Target, protoporphyrinogen oxidase: MKTLILFSTRDGQTREIASYLASELKELGIQTDVANVHRIEEPQWENYDRVVIGASIRYGHYHSAFQEFVKKHATRLNSMPSAFYSVNLVARKPEKRTPQTNSYARKFLMNSQWRPDRCAVIAGALALPTLSLV

Starting antibody Fv: VH: QVQLVQSGAEVKKPGASVKVSCKASGYTFTIYEINWMRQAPGQGLEWMGWIEPVFRNTKYADKFQGRVTFTLDTSISTAYMELSRLRSDDTAVYYCARDGDHDTYLAYWGQGTLVTVSS VL: DVVMTQSPLSLPVTLGQPASISCRSSQSLLFFPDITELHWYLQKPGQSPQLLIYKVSNRFSGVPDRFSGSGSGTDFTLKISRVEAEDVGVYYCMQYLDTTATFGQGTKLEIK

The two are predicted to dock like this:
């Protein structure tokens, strides 16, 4: 059983969560690979039983290259167990930490045509949560 | 304590190849790309490219395309840069670097490897 | 490719005086709203480069507050409010907007 964790970040927080998830899965006896979405062209999907994808959102937007990656691979992602986690990047001011990331994640997923089995929304300024996997 | 420790200085003749190693410690090697830079004597920094450790995807700066190859050995947390068909203007200090946490790029650098190409 | 142009290339400064280094890119470095991929490095004599400022204005860990960065779009500035002897070295701006990086030519700061 091998899990692929893909992250989209230029902020570092989404990578930290991916590393945390890999460490937790390793303790459960699950092999994982962690890769940066912006540094790969085509994952070798056949080597994995499931996929987790994490991405940062800022001002209601995910990076366009991340959106294109998911759109390009939506059919493959829908053919295997998958999960999405969204990391809300804090704006310049702490008081602007809006709890609206669930609606942004849903809007993104609707537009991308990817339907993950699980979705989580994570506040980027706090301790890393434990995520459930399929 | 992220550390990148590079192999020692090399002297090569024109037309030869050189392979520089970069041994990583203090983190999970497969999570971060390794970037390579060089610096000719008295000159500025020059980005050569990167390798990502999971699928071995690479990006090479156009100047080095066709002469440089990046490889890894994940069992010993080591990245390699090989430059072929060396010329005298390839004399430089070669660096590996890794991105840092929290929105930083090229935050951790190796100590550099001097490669001298002379006839 | 994104071209990074620094000025001046040589910067003699009297100890205790301010210094300012300019960096210009051939295209906007705006990656995301409020995220601009312009970074500054210092290479002290005989050392590897070290990260100084990231994303225009954020000081890296351990960097003194006399260093500050500013700018937007294509025009950026690194300032040192009071130059100290340990600030001697070559300063580079660097862009990493997409999958490729480009350094400026470097600005050599010297005490005159």
């Amino acid at each position: 059983m091998k899990t692929l964790i893909l992250f989209s970040t230029r902020d570092g927080q989404t990578r930290e969560i991916a590393s945390y998830l890999a460490s937790e899965l390793k303790e459960l006896g699950i092999q994982t690979d962690v890769a940066n979405v912006h540094r790969i062209e085509e994952p070798q999907w056949e080597n994995y039983d499931r996929v987790v994808i994490g991405a940062s959102i800022r001002y209601g937007h995910y990076h366009s290259a991340f959106q294109e990656f998911v759109k390009k691979h939506a059919t493959r992602l829908n053919s295997m167990p998958s999960a999405f986690y969204s990391v809300n990047l804090v704006a310049r001011k702490p008081e602007k930490r809006t709890p609206q990331t669930n609606s942004y994640a849903r809007k993104f997923l609707m537009n991308s045509q990817w339907r993950p089995d699980r979705c989580a929304v994570i506040a980027g300024a706090l301790a890393l949560p434990t995520l459930s996997l399929v | 304590q992220v550390q990148l420790v590079q192999s020692g200085a090399e002297v090569k003749k024109p037309g030869a190849s050189v392979k520089v190693s970069c041994k990583a410690s203090g983190y999970t090697f497969t999570i971060y790309e390794i970037n390579w830079m060089r610096q000719a004597p008295g000159q500025g920094l020059e980005w050569m490219g990167w390798i990502e450790p999971v699928f071995r995807n690479t990006k090479y700066a156009d100047k080095f395309q066709g002469r440089v190859t990046f490889t890894l050995d994940t069992s010993i947390s080591t990245a390699y840069m090989e430059l072929s068909r060396l010329r005298s203007d390839d004399t430089a200090v070669y660096y590996c670097a890794r991105d840092g946490d929290h929105d930083t790029y090229l935050a951790y650098w190796g100590q550099g490897t001097l490669v001298t190409v002379s006839s | 490719d994104v071209v990074m142009t620094q000025s001046p290339l040589s910067l003699p400064v009297t100890l205790g005086q301010p210094a300012s280094i300019s960096c210009r890119s051939s295209q906007s470095l705006l990656f995301f709203p409020d995220i601009t991929e312009l970074h500054w490095y210092l290479q002290k004599p005989g050392q590897s480069p070290q990260l100084l400022i990231y994303k225009v204005s954020n000081r890296f860990s351990g960097v003194p507050d006399r260093f500050s960065g500013s700018g937007s779009g294509t025009d950026f500035t690194l300032k040192i409010s009071r130059v100290e002897a340990e600030d001697v070295g070559v300063y580079y701006c660097m862009q990493y907007l997409d999958t490729t990086a480009t350094f400026g030519q470097g600005t050599k700061l010297e005490i005159k």

All structures and binding outcomes here are computed predictions, with no experiment behind them.

## Design 1

H:p.Glu52Asp shortens a side chain that rests against target Arg39 and Ile40. (H: and L: mark the binder's heavy and light chains, unprefixed residues are the target's, and numbering is sequential along each chain.) The variant's predicted grip is far looser than that of the start, which remains the reference. No reliable pose emerges, but aspartate may be too short to keep these contacts.

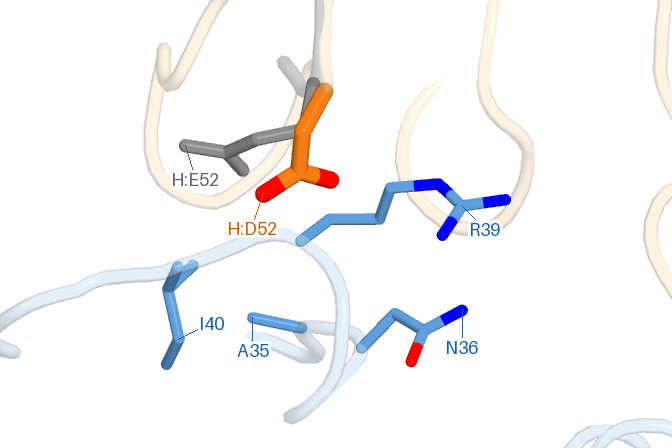
H:p.Glu52Asp laid onto the earlier pose, with the old side chain gray, the new one orange, and target residues, including Arg39 and Ile40, blue. Throughout, dashed lines are the polar contacts of just the one model drawn; the text counts only contacts that most of the models share.

## Design 2

H:p.Asp101Pro removes a CDR-H3 carboxylate lying near the like charge of target Glu16. With it applied, binding is predicted to be enhanced, and this becomes the reference. Proline only grazes Glu16, and H:His102 loses its hydrogen bond to that residue. Relief of charge repulsion probably outweighs the loss.

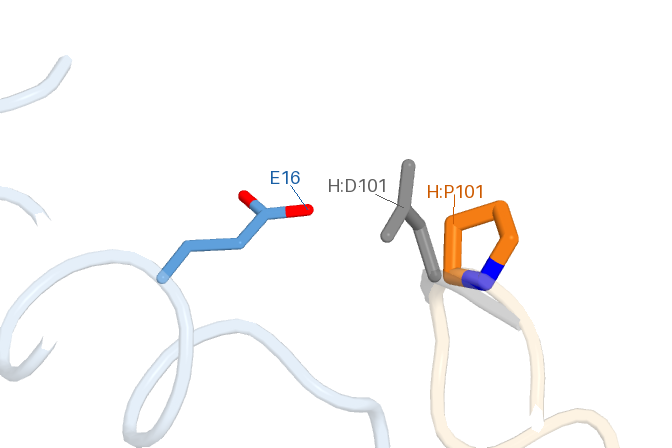
H:p.Asp101Pro beside target Glu16.

## Design 3

H:p.Asp103Val replaces an aspartate that contacts target Arg10 and Asp11, hydrogen-bonds to the Arg10 backbone and forms a salt bridge with Arg15. Relative to the reference, it is expected to bind about the same, and is not kept. Valine retains only the Arg10 packing, and hydrogen bonds from H:Ile31 and L:Tyr96 disappear. New contacts nearby may compensate, notably a salt bridge from H:Asp99 to Arg15.

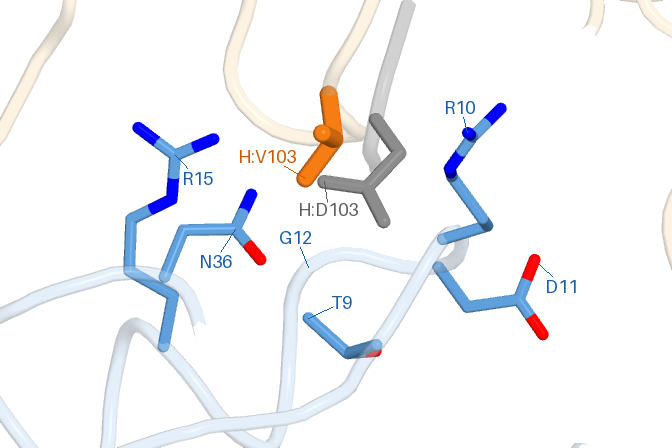
H:p.Asp103Val with target Arg10, Asp11 and Arg15.

## Design 4

H:p.Glu33Tyr puts an aromatic ring where a CDR-H1 glutamate lies against target Arg39. The modelled grip is far looser than before, so glutamate stays. The complex is too uncertain to read, though trading an acid for a bulky ring plausibly suits this arginine-rich patch poorly.

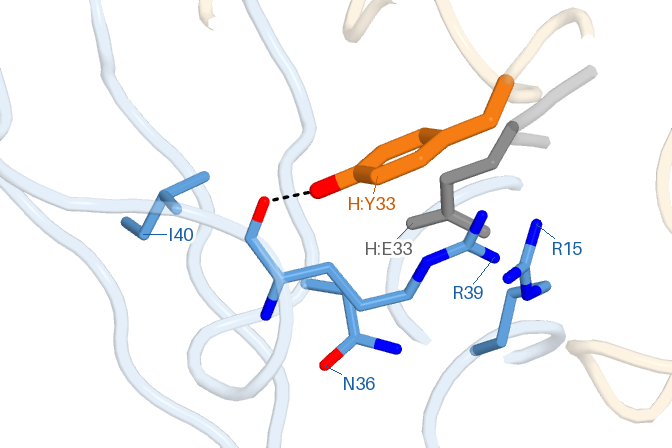
H:p.Glu33Tyr with target Arg15, Asn36, Arg39 and Ile40.

## Design 5

H:p.Glu52Tyr enlarges the residue touching target Arg39 and Ile40. With this change, computed binding is greatly reduced, and the reference holds. There is no dependable pose to inspect. Since a shorter acid also fares badly, the site may need glutamate's particular reach and shape.

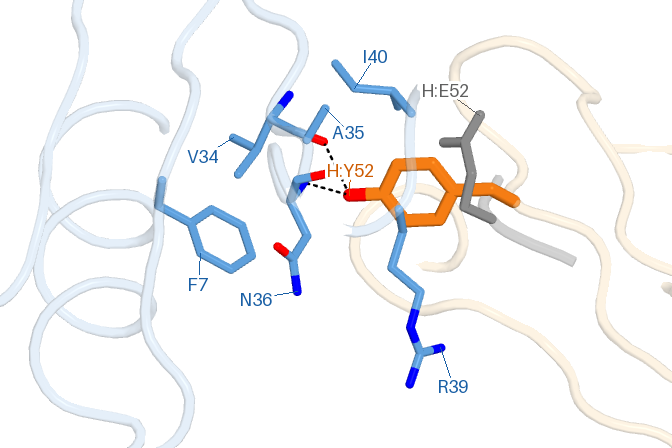
H:p.Glu52Tyr with target Ala35, Asn36, Arg39 and Ile40.

## Design 6

H:p.Tyr32Leu exchanges a CDR-H1 ring lying against target Arg15 for a branched aliphatic group. Relative to the reference, it is predicted to bind far worse, and is dropped. Its placement is unresolved, but a flat aromatic face may support the arginine in a way leucine cannot.

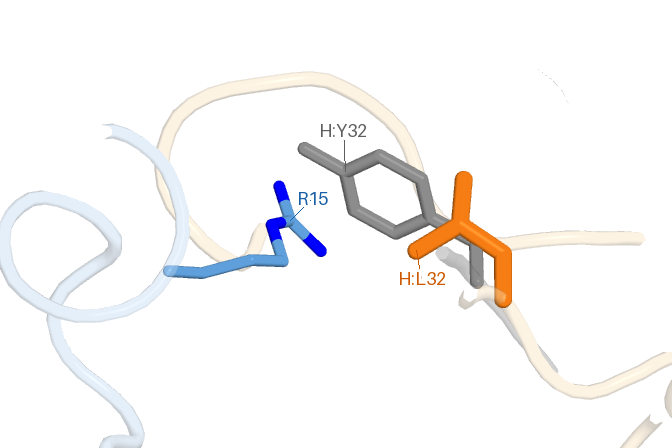
H:p.Tyr32Leu beside target Arg15.

## Design 7

H:p.Phe55Met alters the CDR-H2 residue nestled among target Leu4, Ala35, Ile40, Pro43, Gln44 and Tyr48. The variant's predicted grip is looser, so phenylalanine stays. Methionine loses Ala35 and Gln44, and the L:Tyr96 hydrogen bond to Arg39 also goes. A flexible chain seems to fill this largely hydrophobic patch less well than a broad ring.

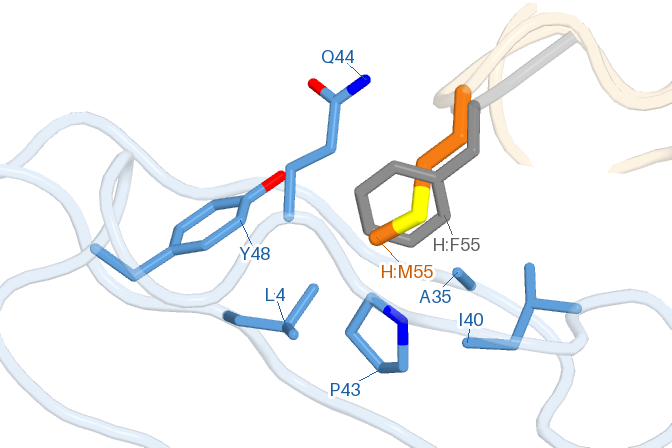
H:p.Phe55Met among target Leu4, Ala35, Ile40, Pro43, Gln44 and Tyr48.

## Design 8

H:p.Asp103His substitutes an imidazole for the acid that touches target Arg10 and Asp11 and pairs with Arg15. With it applied, binding is expected to be reduced, and it is set aside. Histidine contacts Phe7, Thr9, Arg10 and Arg15, with a hydrogen bond to Arg15, while H:Asp99 takes up the salt bridge. Because uncharged valine is tolerated, the ring's bulk is a likelier cause than lost charge alone.

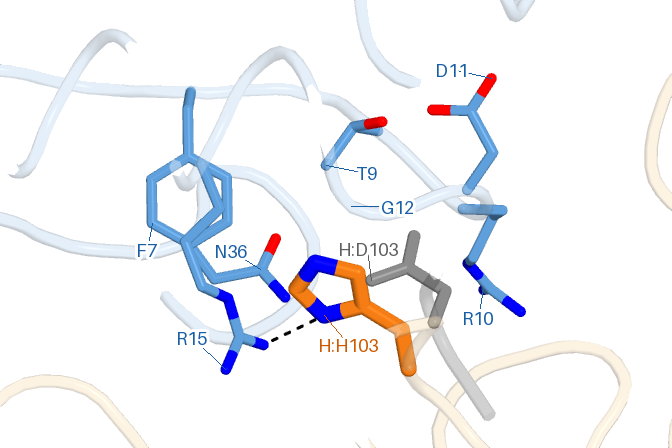
H:p.Asp103His with target Phe7, Thr9, Arg10 and Arg15.

## Design 9

H:p.His102Gly removes a CDR-H3 side chain that only brushes target Arg10, Asp11 and Gly12. Relative to the reference, the variant is predicted to bind better, and takes its place. Glycine itself makes little contact, but H:Asp99 gains a salt bridge to Arg15, and H:Asp103 gains hydrogen bonds to Asn36 and Arg39. Light-chain hydrogen bonds to Arg39, Arg58 and Tyr59 are lost. Glycine may let the loop settle with its acids better placed.

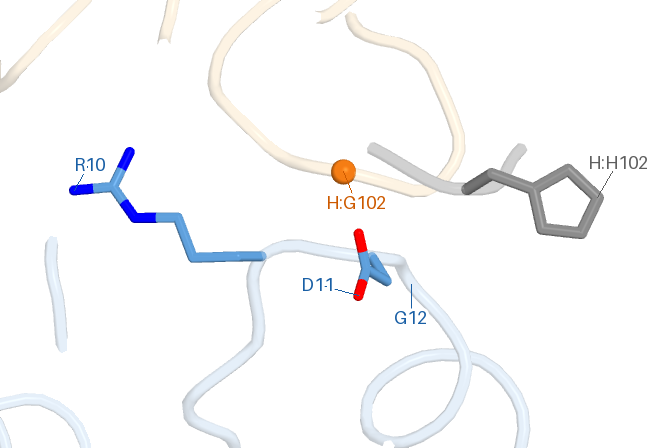
H:p.His102Gly near target Arg10, Asp11 and Gly12, with the old binder laid onto the new pose.

## Design 10

L:p.Phe32Ser trims a CDR-L1 ring that leans on target His61. The computed grip is essentially no tighter or looser than before, and the change is not carried forward. Serine merely skims Arg58, suggesting that the ring contributes little in this reference.

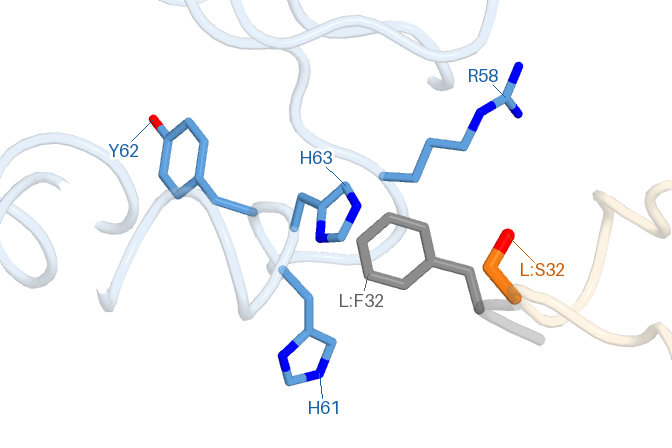
L:p.Phe32Ser with target Arg58, His61, Tyr62 and His63.

## Design 11

L:p.Phe31Tyr adds a hydroxyl to the CDR-L1 ring touching target Arg10 and His63. With it applied, predicted binding is roughly maintained, and the reference stands. Tyrosine keeps both contacts and hydrogen-bonds to His63, while L:Asp34 regains its bond to Tyr59. H:Thr104 and L:Leu97 lose contacts with Arg10, which may cancel the gains.

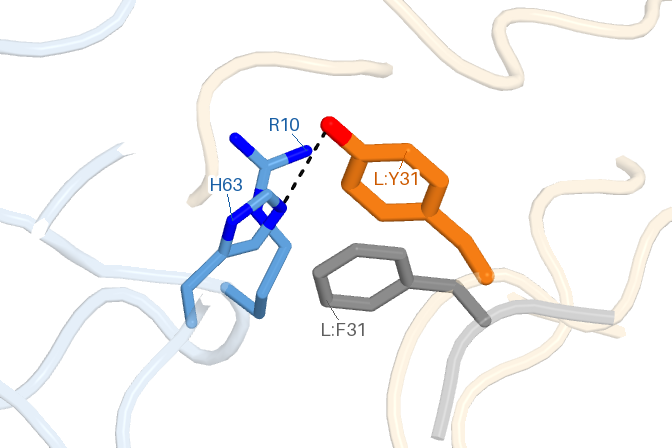
L:p.Phe31Tyr with target Arg10 and His63.

## Design 12

L:p.Glu37Asp shortens a CDR-L1 acid paired with target Arg10. Relative to the reference, it is expected to bind about the same, and is not adopted. Aspartate preserves the salt bridge, so charge may matter more than length here. H:Glu33 and H:Asp103 lose salt bridges to Arg15 and Arg39 respectively, and the contacts do not explain why this costs so little.

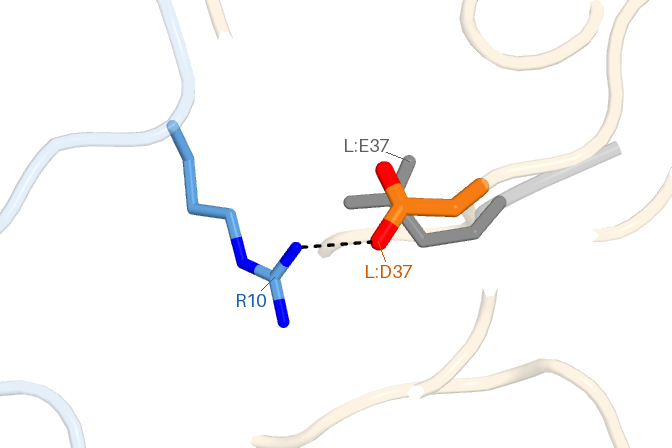
L:p.Glu37Asp beside target Arg10.

## Design 13

H:p.Ile31Tyr enlarges a CDR-H1 residue that touches target Arg15, Ser19 and Val34 and makes a backbone hydrogen bond to Arg15. The modelled grip is about as tight as before, and isoleucine stays. Tyrosine keeps Ser19 and Val34 but gives up Arg15. The contacts offer no clear reason for the even result.

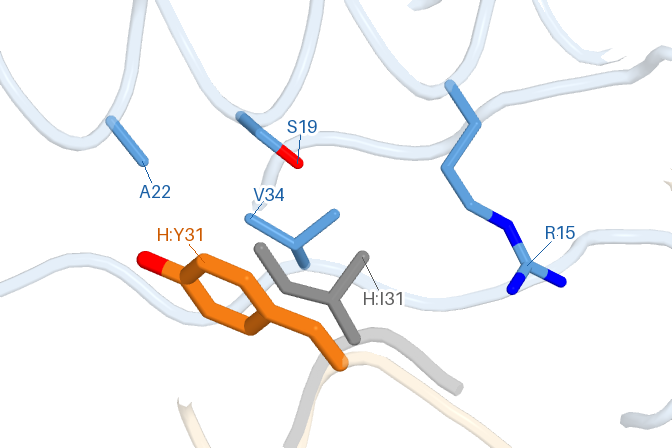
H:p.Ile31Tyr with target Arg15, Ser19, Ala22 and Val34.

## Design 14

H:p.Asp103Lys reverses the charge of a residue that now hydrogen-bonds to target Asn36 and holds Arg39 through packing, a backbone hydrogen bond and a salt bridge. With it applied, predicted binding is sharply reduced, and aspartate is retained. No trustworthy pose results. A long, positive side chain probably meets both crowding and repulsion among the target's arginines.

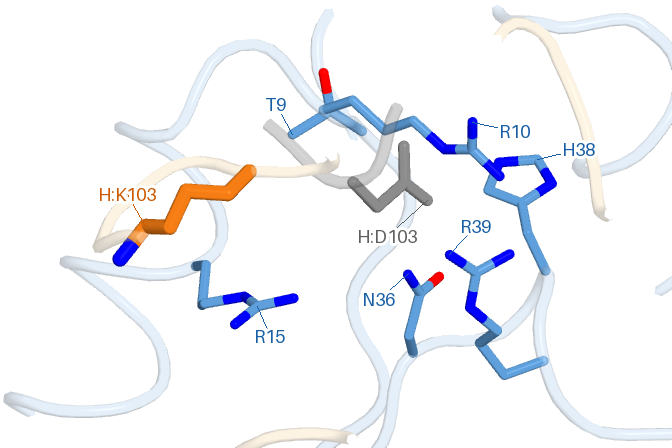
H:p.Asp103Lys with target Arg10, Arg15, Asn36 and Arg39.

## Design 15

L:p.Phe31Asp puts a small acid in place of the ring against target Arg10 and His63. Relative to the reference, it is predicted to bind better, and is kept. Aspartate forms a salt bridge with Arg10 and a hydrogen bond to His63. L:Pro33 and L:Asp34 recover hydrogen bonds to Arg58 and Tyr59, although H:Glu33 and L:Asp34 lose salt bridges. Tyrosine also bonds to His63 without a net gain, so the charge pairing with Arg10 is the likelier benefit.

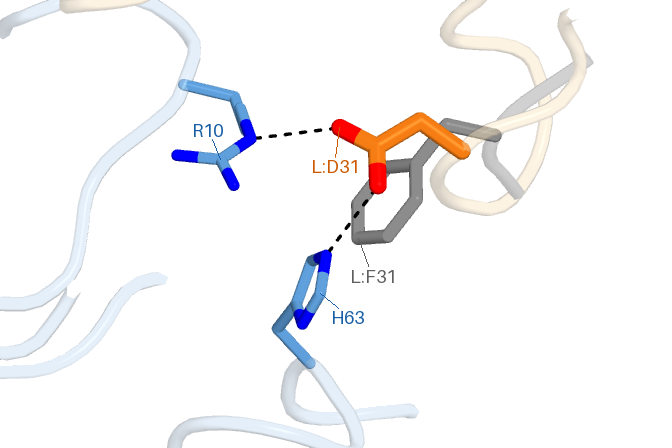
L:p.Phe31Asp with target Arg10 and His63.

## Final design

Design 15 ranks best overall. It combines H:p.Asp101Pro, H:p.His102Gly and L:p.Phe31Asp, has a confidently modelled interface, and is predicted to bind far better than the start.

Final sequence: VH: QVQLVQSGAEVKKPGASVKVSCKASGYTFTIYEINWMRQAPGQGLEWMGWIEPVFRNTKYADKFQGRVTFTLDTSISTAYMELSRLRSDDTAVYYCARDGPGDTYLAYWGQGTLVTVSS VL: DVVMTQSPLSLPVTLGQPASISCRSSQSLLDFPDITELHWYLQKPGQSPQLLIYKVSNRFSGVPDRFSGSGSGTDFTLKISRVEAEDVGVYYCMQYLDTTATFGQGTKLEIK

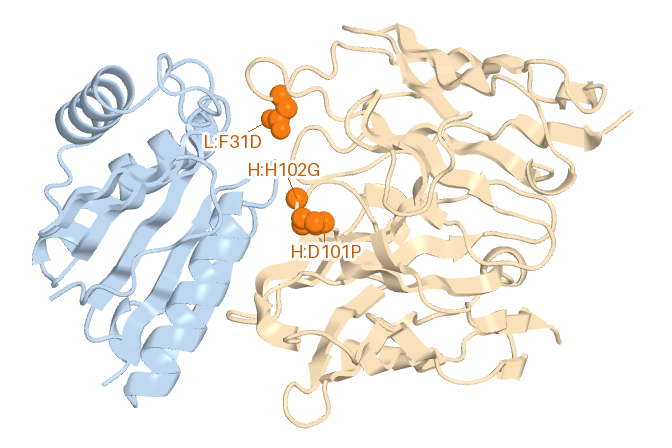
The final complex, with the target pale blue, the binder pale orange, and side chains that differ from the start as orange spheres.

The predictions favor a binder that meets this target's arginines with acids. L:Asp31 and L:Glu37 pair with Arg10, H:Asp99 with Arg15, and H:Asp103 with both Arg10 and Arg39. Aspartate serves about as well in place of L:Glu37, whereas H:Glu33 and H:Glu52, both against Arg39, are best left as glutamate.

Aromatic rings are favored at H:Tyr32, against Arg15, and at H:Phe55, on the patch around Leu4, Ile40 and Tyr48. In CDR-H3, H:Pro101 and H:Gly102 are preferred despite little direct contact, probably because they ease repulsion and help position the neighboring acids. H:Ile31 and L:Phe32 each tolerate the one substitution tried.

The predictions disfavor an acid beside target Glu16, a shorter or aromatic replacement for H:Glu52, a ring in place of H:Glu33, and bulky or positive side chains in place of H:Asp103.